The target is STH1998, a UPF0297 family protein from Symbiobacterium thermophilum.

Target sequence: MPGTSDKTVYWRNKPEDRNPGEVLQKVYAALKEKGYSPIDQIVGYLLSGDPTYITSHMGARNLIRRIERDELLEELVRSYLEKLEE

Its site spans helices and loops, combining the aromatic rings of Tyr36 and Tyr53, the hydroxyls of Thr52, Thr55 and Ser56, and the charges of Lys34, Asp40, Asp50 and Arg61. The binder, a 92-residue minibinder, faces this surface with its second and third helices.

Starting binder: GIRGAFNEIIDFIENVKGLTPRERKLHVSFNQMLREQAVRAAAAGDGAAFDEIIDDAEAAKGNLLRSSKTEADKARVTELHDALLAELRAQQ

The predicted pose of the binder on its target:
């Protein structure tokens, strides 16, 4: 299909456990299931670089370790800005 | 008990110097939710739940130590969290 940029294909071809969007979805689910504030815990991780803000439940702490913090930040910014284009 | 041990940690976080307001909020939030998980699991007699609760309590100890500025504060964090961890392990 013409029209799909190679950059978007790179992102979607990453293994699920190294794709920042997919990792974030799983981390959110684990935090929410345990009753943590997902915003507080994810923000704690983003500000400190310390993965111990993320519960070990459902392997979430290990998942957050598999991605780079700057990749996660870029995905969050990209996702929000795309909504502004809608 | 479990609730009292968590409350000592939360009181320490609320009063210790050297944390930014954001850090204080984040550490209180983490420990409050852990407290509720542990109290509920203890009331239900759910010893199996304590594996994850203990692992997350170790994580909370670690990130509070890394936020702590002085050796005296780090020593107090260790004392409070080790007392908490002993209480949690007794539930298993």
């Amino acid at each position: 299909m013409p029209g799909t940029s190679d950059k978007t294909v790179y992102w979607r071809n990453k293994p699920e456990d190294r794709n920042p969007g997919e990792v974030l979805q799983k981390v959110y689910a684990a935090l929410k299931e345990k009753g943590y504030s997902p915003i507080d815990q994810i923000v704690g991780y983003l500000l400190s670089g310390d993965p111990t803000y993320i519960t070990s439940h459902m392997g979430a702490r290990n998942l957050i370790r598999r991605i780079e913090r700057d990749e996660l930040l870029e995905e969050l910014v990209r996702s929000y800005l795309e909504k502004l284009e809608e | 008990g479990i609730r009292g041990a968590f409350n000592e940690i939360i009181d320490f976080i609320e009063n210790v110097k050297g944390l930014t307001p954001r850090e204080r909020k984040l550490h209180v939030s983490f420990n409050q939710m852990l407290r509720e998980q542990a109290v509920r699991a203890a009331a239900a007699g759910d010893g199996a739940a304590f594996d994850e609760i203990i692992d997350d309590a170790e994580a909370a100890k670690g990130n509070l130590l890394r936020s702590s500025k002085t050796e005296a504060d780090k020593a107090r964090v260790t004392e409070l969290h080790d007392a908490l961890l002993a209480e949690l392990r007794a539930q298993q």

Every structure and binding outcome here comes from computation rather than experiment. All changes are made to the binder, each variant building on the running best.

## Positions 37 and 52

Problem: Does the variant with glutamine 37 to tryptophan and glutamate 52 to threonine hold the target more tightly?

Solution: Seemingly not; its predicted grip loosens greatly, and both changes are dropped. In helix 2, Trp37 still rests against target Lys34 and Tyr36 but loses glutamine's hydrogen bonds to them. In helix 3, Thr52 gives up a salt bridge to target Lys34 and a hydrogen bond to His57. Either set of polar losses could be responsible.

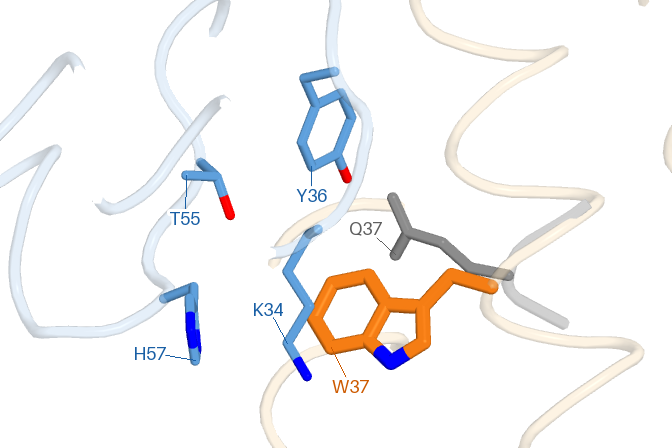
Glutamine 37 (gray) to tryptophan (orange), with target Lys34, Tyr36, Thr55 and His57 (blue). The close-ups each come from a single predicted structure, whose polar contacts are dashed; the text follows the consensus of the predictions, so the two can differ.

## Positions 33 and 37

Problem: How is binding affected by methionine 33 to proline with glutamine 37 to asparagine?

Solution: Positively, though the predicted gain is slight, and this becomes the running best. In helix 2, Pro33 keeps methionine's contacts with target Gly35 and Tyr36. The shorter Asn37 retains the hydrogen bond to the target's Lys34 backbone but leaves Tyr36. These contacts do not explain the gain, and neither change can be credited alone.

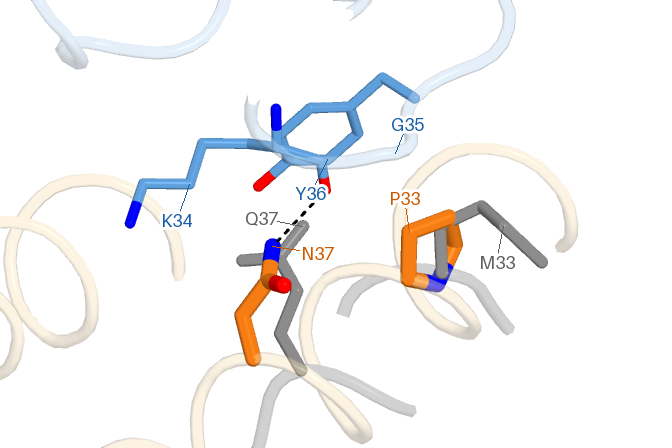
Methionine 33 to proline and glutamine 37 to asparagine, with target Lys34, Gly35 and Tyr36.

## Proline at 26

Problem: After leucine 26 to proline, does the binder attach better than before?

Solution: No, the prediction is that it probably attaches less well, so leucine stays. Leu26 in helix 2 lies against target Asp40, Gly44 and Tyr53, whereas proline no longer reaches Asp40. Lacking a backbone amide hydrogen, proline may also strain this stretch of helix.

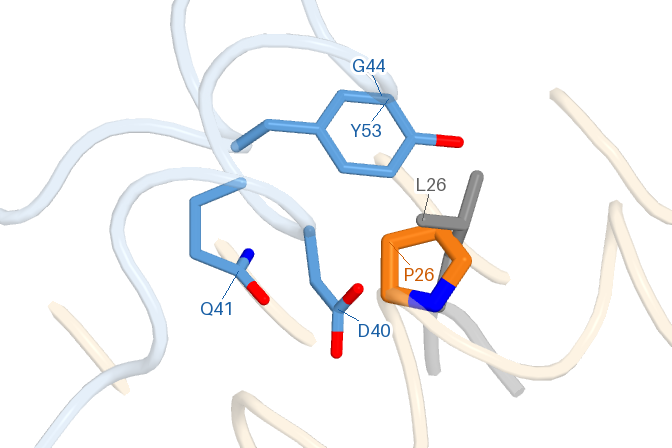
Leucine 26 to proline, with target Asp40, Gln41, Gly44 and Tyr53.

## Lysine at 27

Problem: How does histidine 27 to lysine look for binding?

Solution: Unremarkable, with predicted binding about unchanged, so histidine stays. This helix 2 position keeps its hydrogen bond to target Tyr53 but stops resting against it. Binder Phe30 gains contact with target Thr52 and Tyr53, which may compensate.

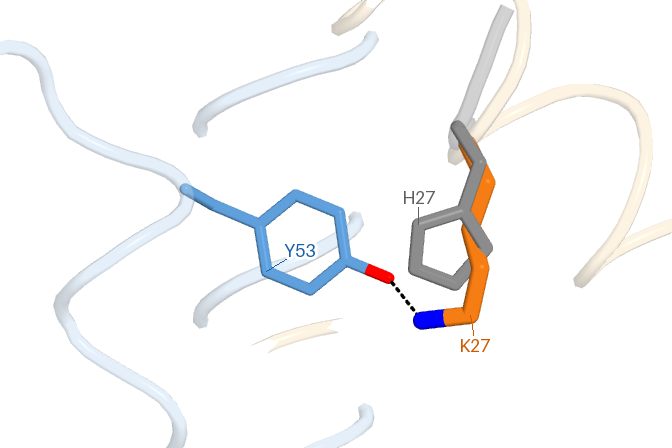
Histidine 27 to lysine, with target Tyr53.

## Positions 24 and 86

Problem: Which binds more tightly, the running best or the variant with arginine 24 to lysine and alanine 86 to arginine?

Solution: The variant is predicted to, and both changes carry forward. Neither position, in helices 2 and 4 respectively, touches the target consistently before or after. Binder Ser67 gains a hydrogen bond to target Tyr53, while binder Leu26 loses contact with that residue. The benefit seems indirect, and its source is unclear.

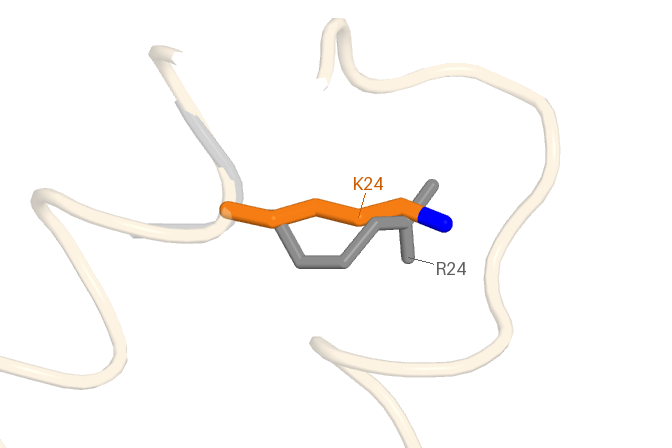
Arginine 24 to lysine, with no target residue near enough to draw.

## Positions 26 and 27

Problem: Does combining leucine 26 to proline with histidine 27 to lysine tighten the binder's hold?

Solution: Seemingly not; its predicted grip loosens sharply, and the pair is discarded. Previously, Leu26 touches target Asp40 and Gly44, and His27 hydrogen-bonds to target Tyr53. The variant cannot be placed reliably on the target, so its contacts are unknown. Distortion of helix 2 by proline is one possible cause.

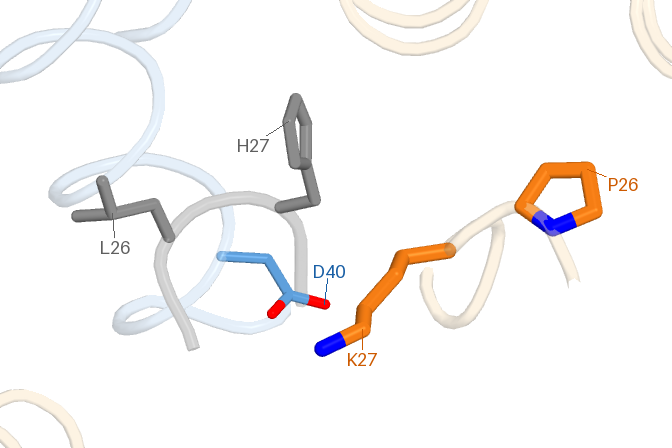
Leucine 26 to proline and histidine 27 to lysine, with target Asp40 and the old binder overlaid on the new pose.

## Positions 26 and 66

Problem: How is binding affected by leucine 26 to proline with arginine 66 to lysine?

Solution: Very negatively in the prediction, and neither change is kept. Arg66 in helix 3 forms a salt bridge with target Asp50 and a hydrogen bond to Thr52. Lysine keeps the charge but lacks arginine's broad hydrogen-bonding tip. With no dependable arrangement of the new complex, and proline also present, its share of the loss is unknown.

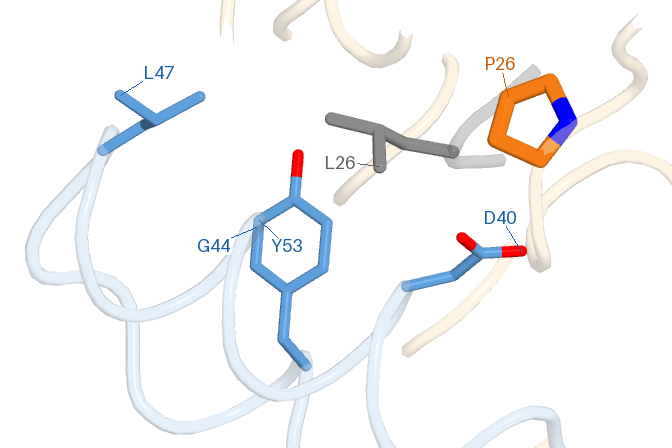
Leucine 26 to proline, with target Asp40, Gly44, Leu47 and Tyr53.

## Valine at 27

Problem: After histidine 27 to valine, does the binder attach any better?

Solution: No, it is expected to attach about as before, and the running best stands. Valine touches target Tyr53 but cannot supply histidine's hydrogen bond. Binder Phe30 adds contact with that tyrosine and a backbone hydrogen bond to target Gln41, perhaps offsetting the loss.

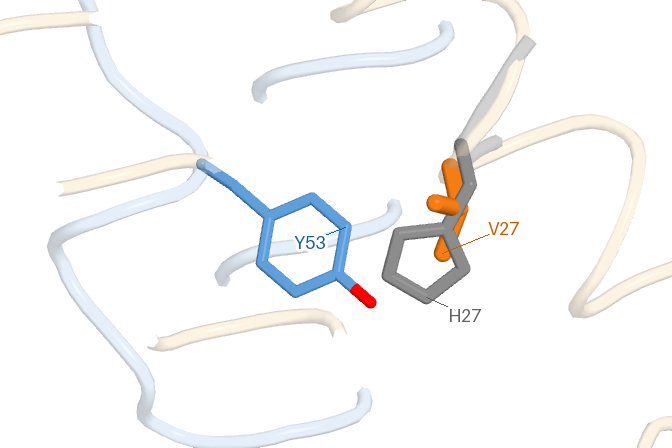
Histidine 27 to valine, with target Tyr53.

## Tyrosine at 59

Problem: How does alanine 59 to tyrosine look for binding?

Solution: Poor; predicted binding deteriorates greatly, so alanine stays. Ala59 in helix 3 sits against target Thr52. Tyrosine keeps that contact and reaches target Arg61, while binder Ser67 loses its bond to target Tyr53. Although salt bridges appear elsewhere, the large ring may crowd a spot better suited to a methyl group.

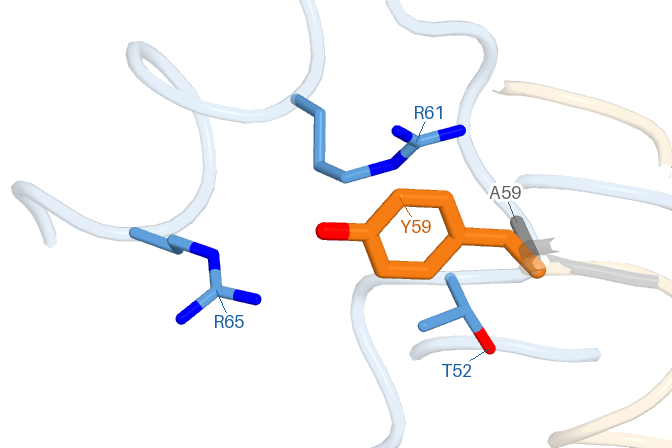
Alanine 59 to tyrosine, with target Thr52, Arg61 and Arg65.

## Leucine at 33

Problem: Compare the proline 33 to leucine variant with the running best: which binds more tightly?

Solution: The running best does, by a wide predicted margin, and proline stays. Leucine keeps contact with target Tyr36 but trades Gly35 for Ser37, and binder Asp56 loses a hydrogen bond to target Ser56. Compact proline may fit this target loop better than branched leucine.

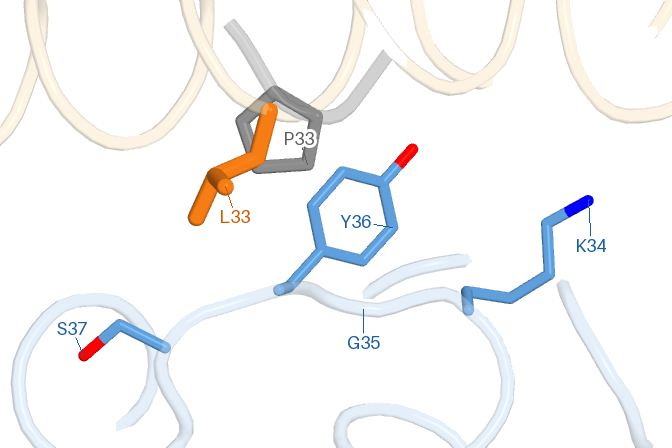
Proline 33 to leucine, with target Lys34, Gly35, Tyr36 and Ser37.

## Threonine at 56

Problem: Does the aspartate 56 to threonine variant hold on more tightly?

Solution: Seemingly not; its modelled grip is far looser, so aspartate stays. From helix 3, Asp56 hydrogen-bonds to target Tyr36, Thr55 and Ser56 and forms a salt bridge with Arg61. Neutral threonine only grazes target Tyr36 and Arg61. The carboxylate appears to organize a polar network that a hydroxyl cannot sustain.

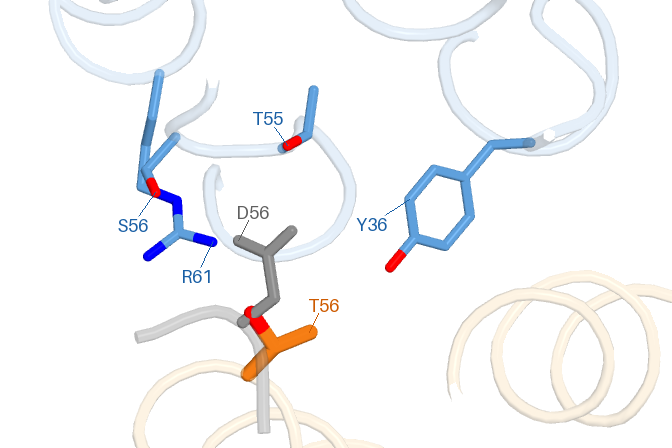
Aspartate 56 to threonine, with target Tyr36, Thr55, Ser56 and Arg61.

## Positions 25 and 59

Problem: How is binding affected by lysine 25 to histidine with alanine 59 to threonine?

Solution: Negatively, with a large predicted loss, and both are dropped. In helix 2, the mostly neutral His25 replaces a salt bridge to target Asp40 with a hydrogen bond. Thr59 still touches target Thr52 and adds a hydrogen bond to Arg61. Lost charge, added bulk or both could account for the result.

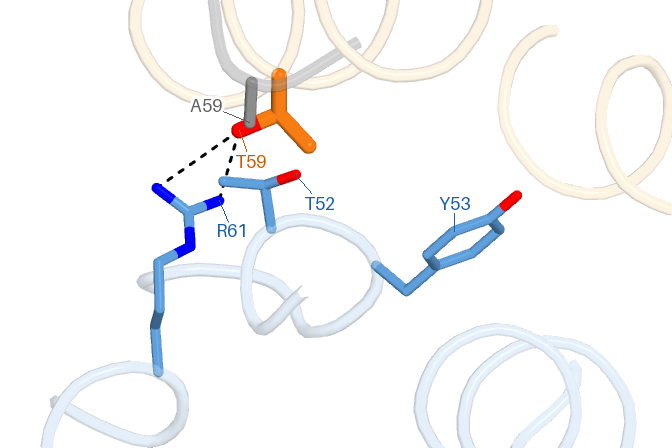
Alanine 59 to threonine, with target Thr52, Tyr53 and Arg61.

## Positions 25 and 67

Problem: After lysine 25 to arginine and serine 67 to proline, does the binder attach better?

Solution: No, it is predicted to attach less well, and neither is kept. Arg25 preserves the salt bridge to target Asp40, but Pro67 loses serine's hydrogen bond to target Tyr53. Nearby binder Asn63 and Arg66 lose hydrogen bonds to target Thr52. Proline may disturb helix 3, though its effect is not isolated.

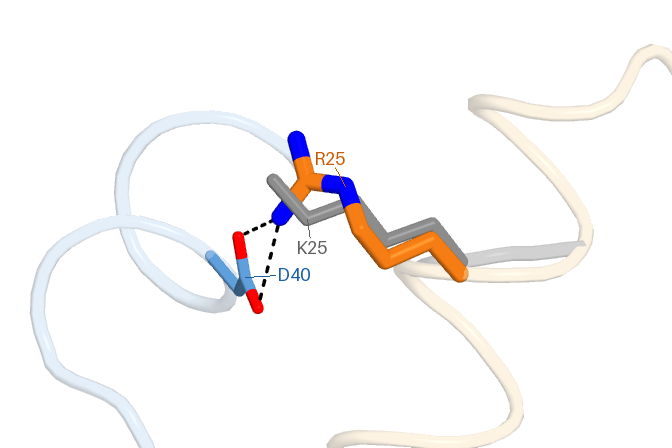
Lysine 25 to arginine, with target Asp40.

## Lysine at 27 revisited

Problem: How does histidine 27 to lysine look on the present running best?

Solution: Promising: predicted binding improves, and the change carries forward. Lysine again keeps the hydrogen bond to target Tyr53 while binder Phe30 takes up packing against it. This time, binder Asp55 also gains a hydrogen bond to target Ser56 and a salt bridge with Arg61, which may help. The earlier, neutral attempt lacks binder Lys24 and Arg86, so the effect seems to depend on the rest of the sequence.

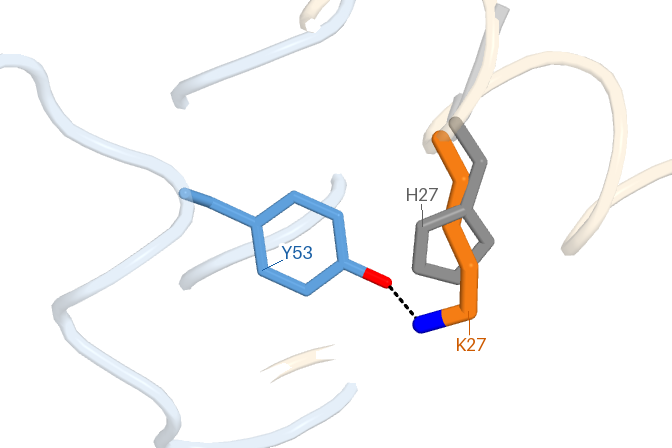
Histidine 27 to lysine, beside target Tyr53.

## Asparagine at 26

Problem: Compare the leucine 26 to asparagine variant with the running best: which binds more tightly?

Solution: Neither; they look equivalent in the prediction, and leucine stays. Asn26 exchanges contact with target Asp40 for Gly44 and Tyr53, and its backbone hydrogen-bonds to target Gln41. A hydrophobic side chain thus seems optional here.

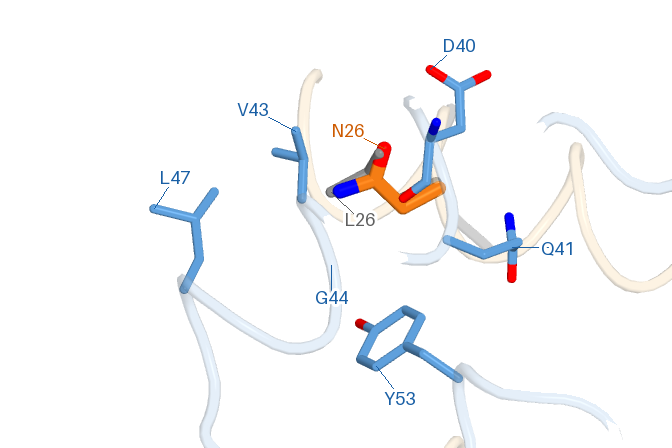
Leucine 26 to asparagine, with target Asp40, Gln41, Gly44 and Tyr53.

## The overall best

The best design is predicted to bind far better than the start. It carries arginine 24 to lysine, histidine 27 to lysine, methionine 33 to proline, glutamine 37 to asparagine and alanine 86 to arginine.

Final binder: GIRGAFNEIIDFIENVKGLTPREKKLKVSFNQPLRENAVRAAAAGDGAAFDEIIDDAEAAKGNLLRSSKTEADKARVTELHDALLRELRAQQ

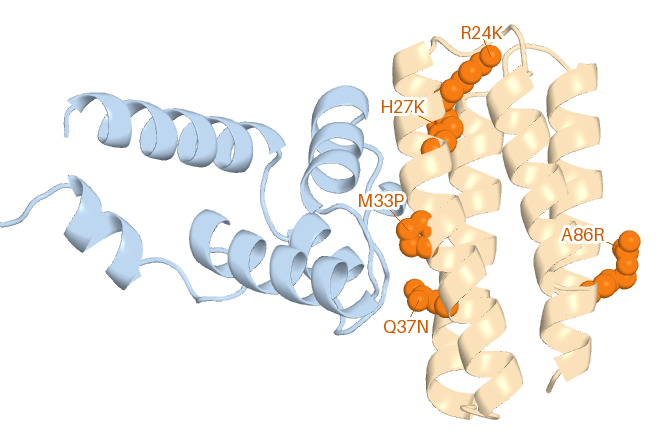
The whole final complex, with the target pale blue, the binder pale orange and the changed side chains as orange spheres.

## What this target wants

On binder helix 3, the predictions favor aspartate at 56, facing the target's hydroxyls and Arg61, and a small alanine at 59 against target Thr52. Binder Glu52, Asp55, Asn63 and Arg66 extend this polar surface, although none is tested alone.

On helix 2, they favor compact proline at 33 beside target Gly35 and Tyr36. The best design also places a positive charge at 25 opposite target Asp40, an aromatic ring at 30 against the target's tyrosines, and an amide at 37 by the target's Lys34 backbone, though their separate contributions are unresolved. Position 26 accepts leucine or asparagine. Position 27 tolerates histidine or valine, with lysine preferred once binder Lys24 and Arg86 are present.

The predictions argue against threonine at 56, a bulky ring at 59, leucine at 33 and probably proline at 26. They also suggest caution over giving up polar contacts at 25, 37, 52 or 67, and over assuming that an added contact means a better fit.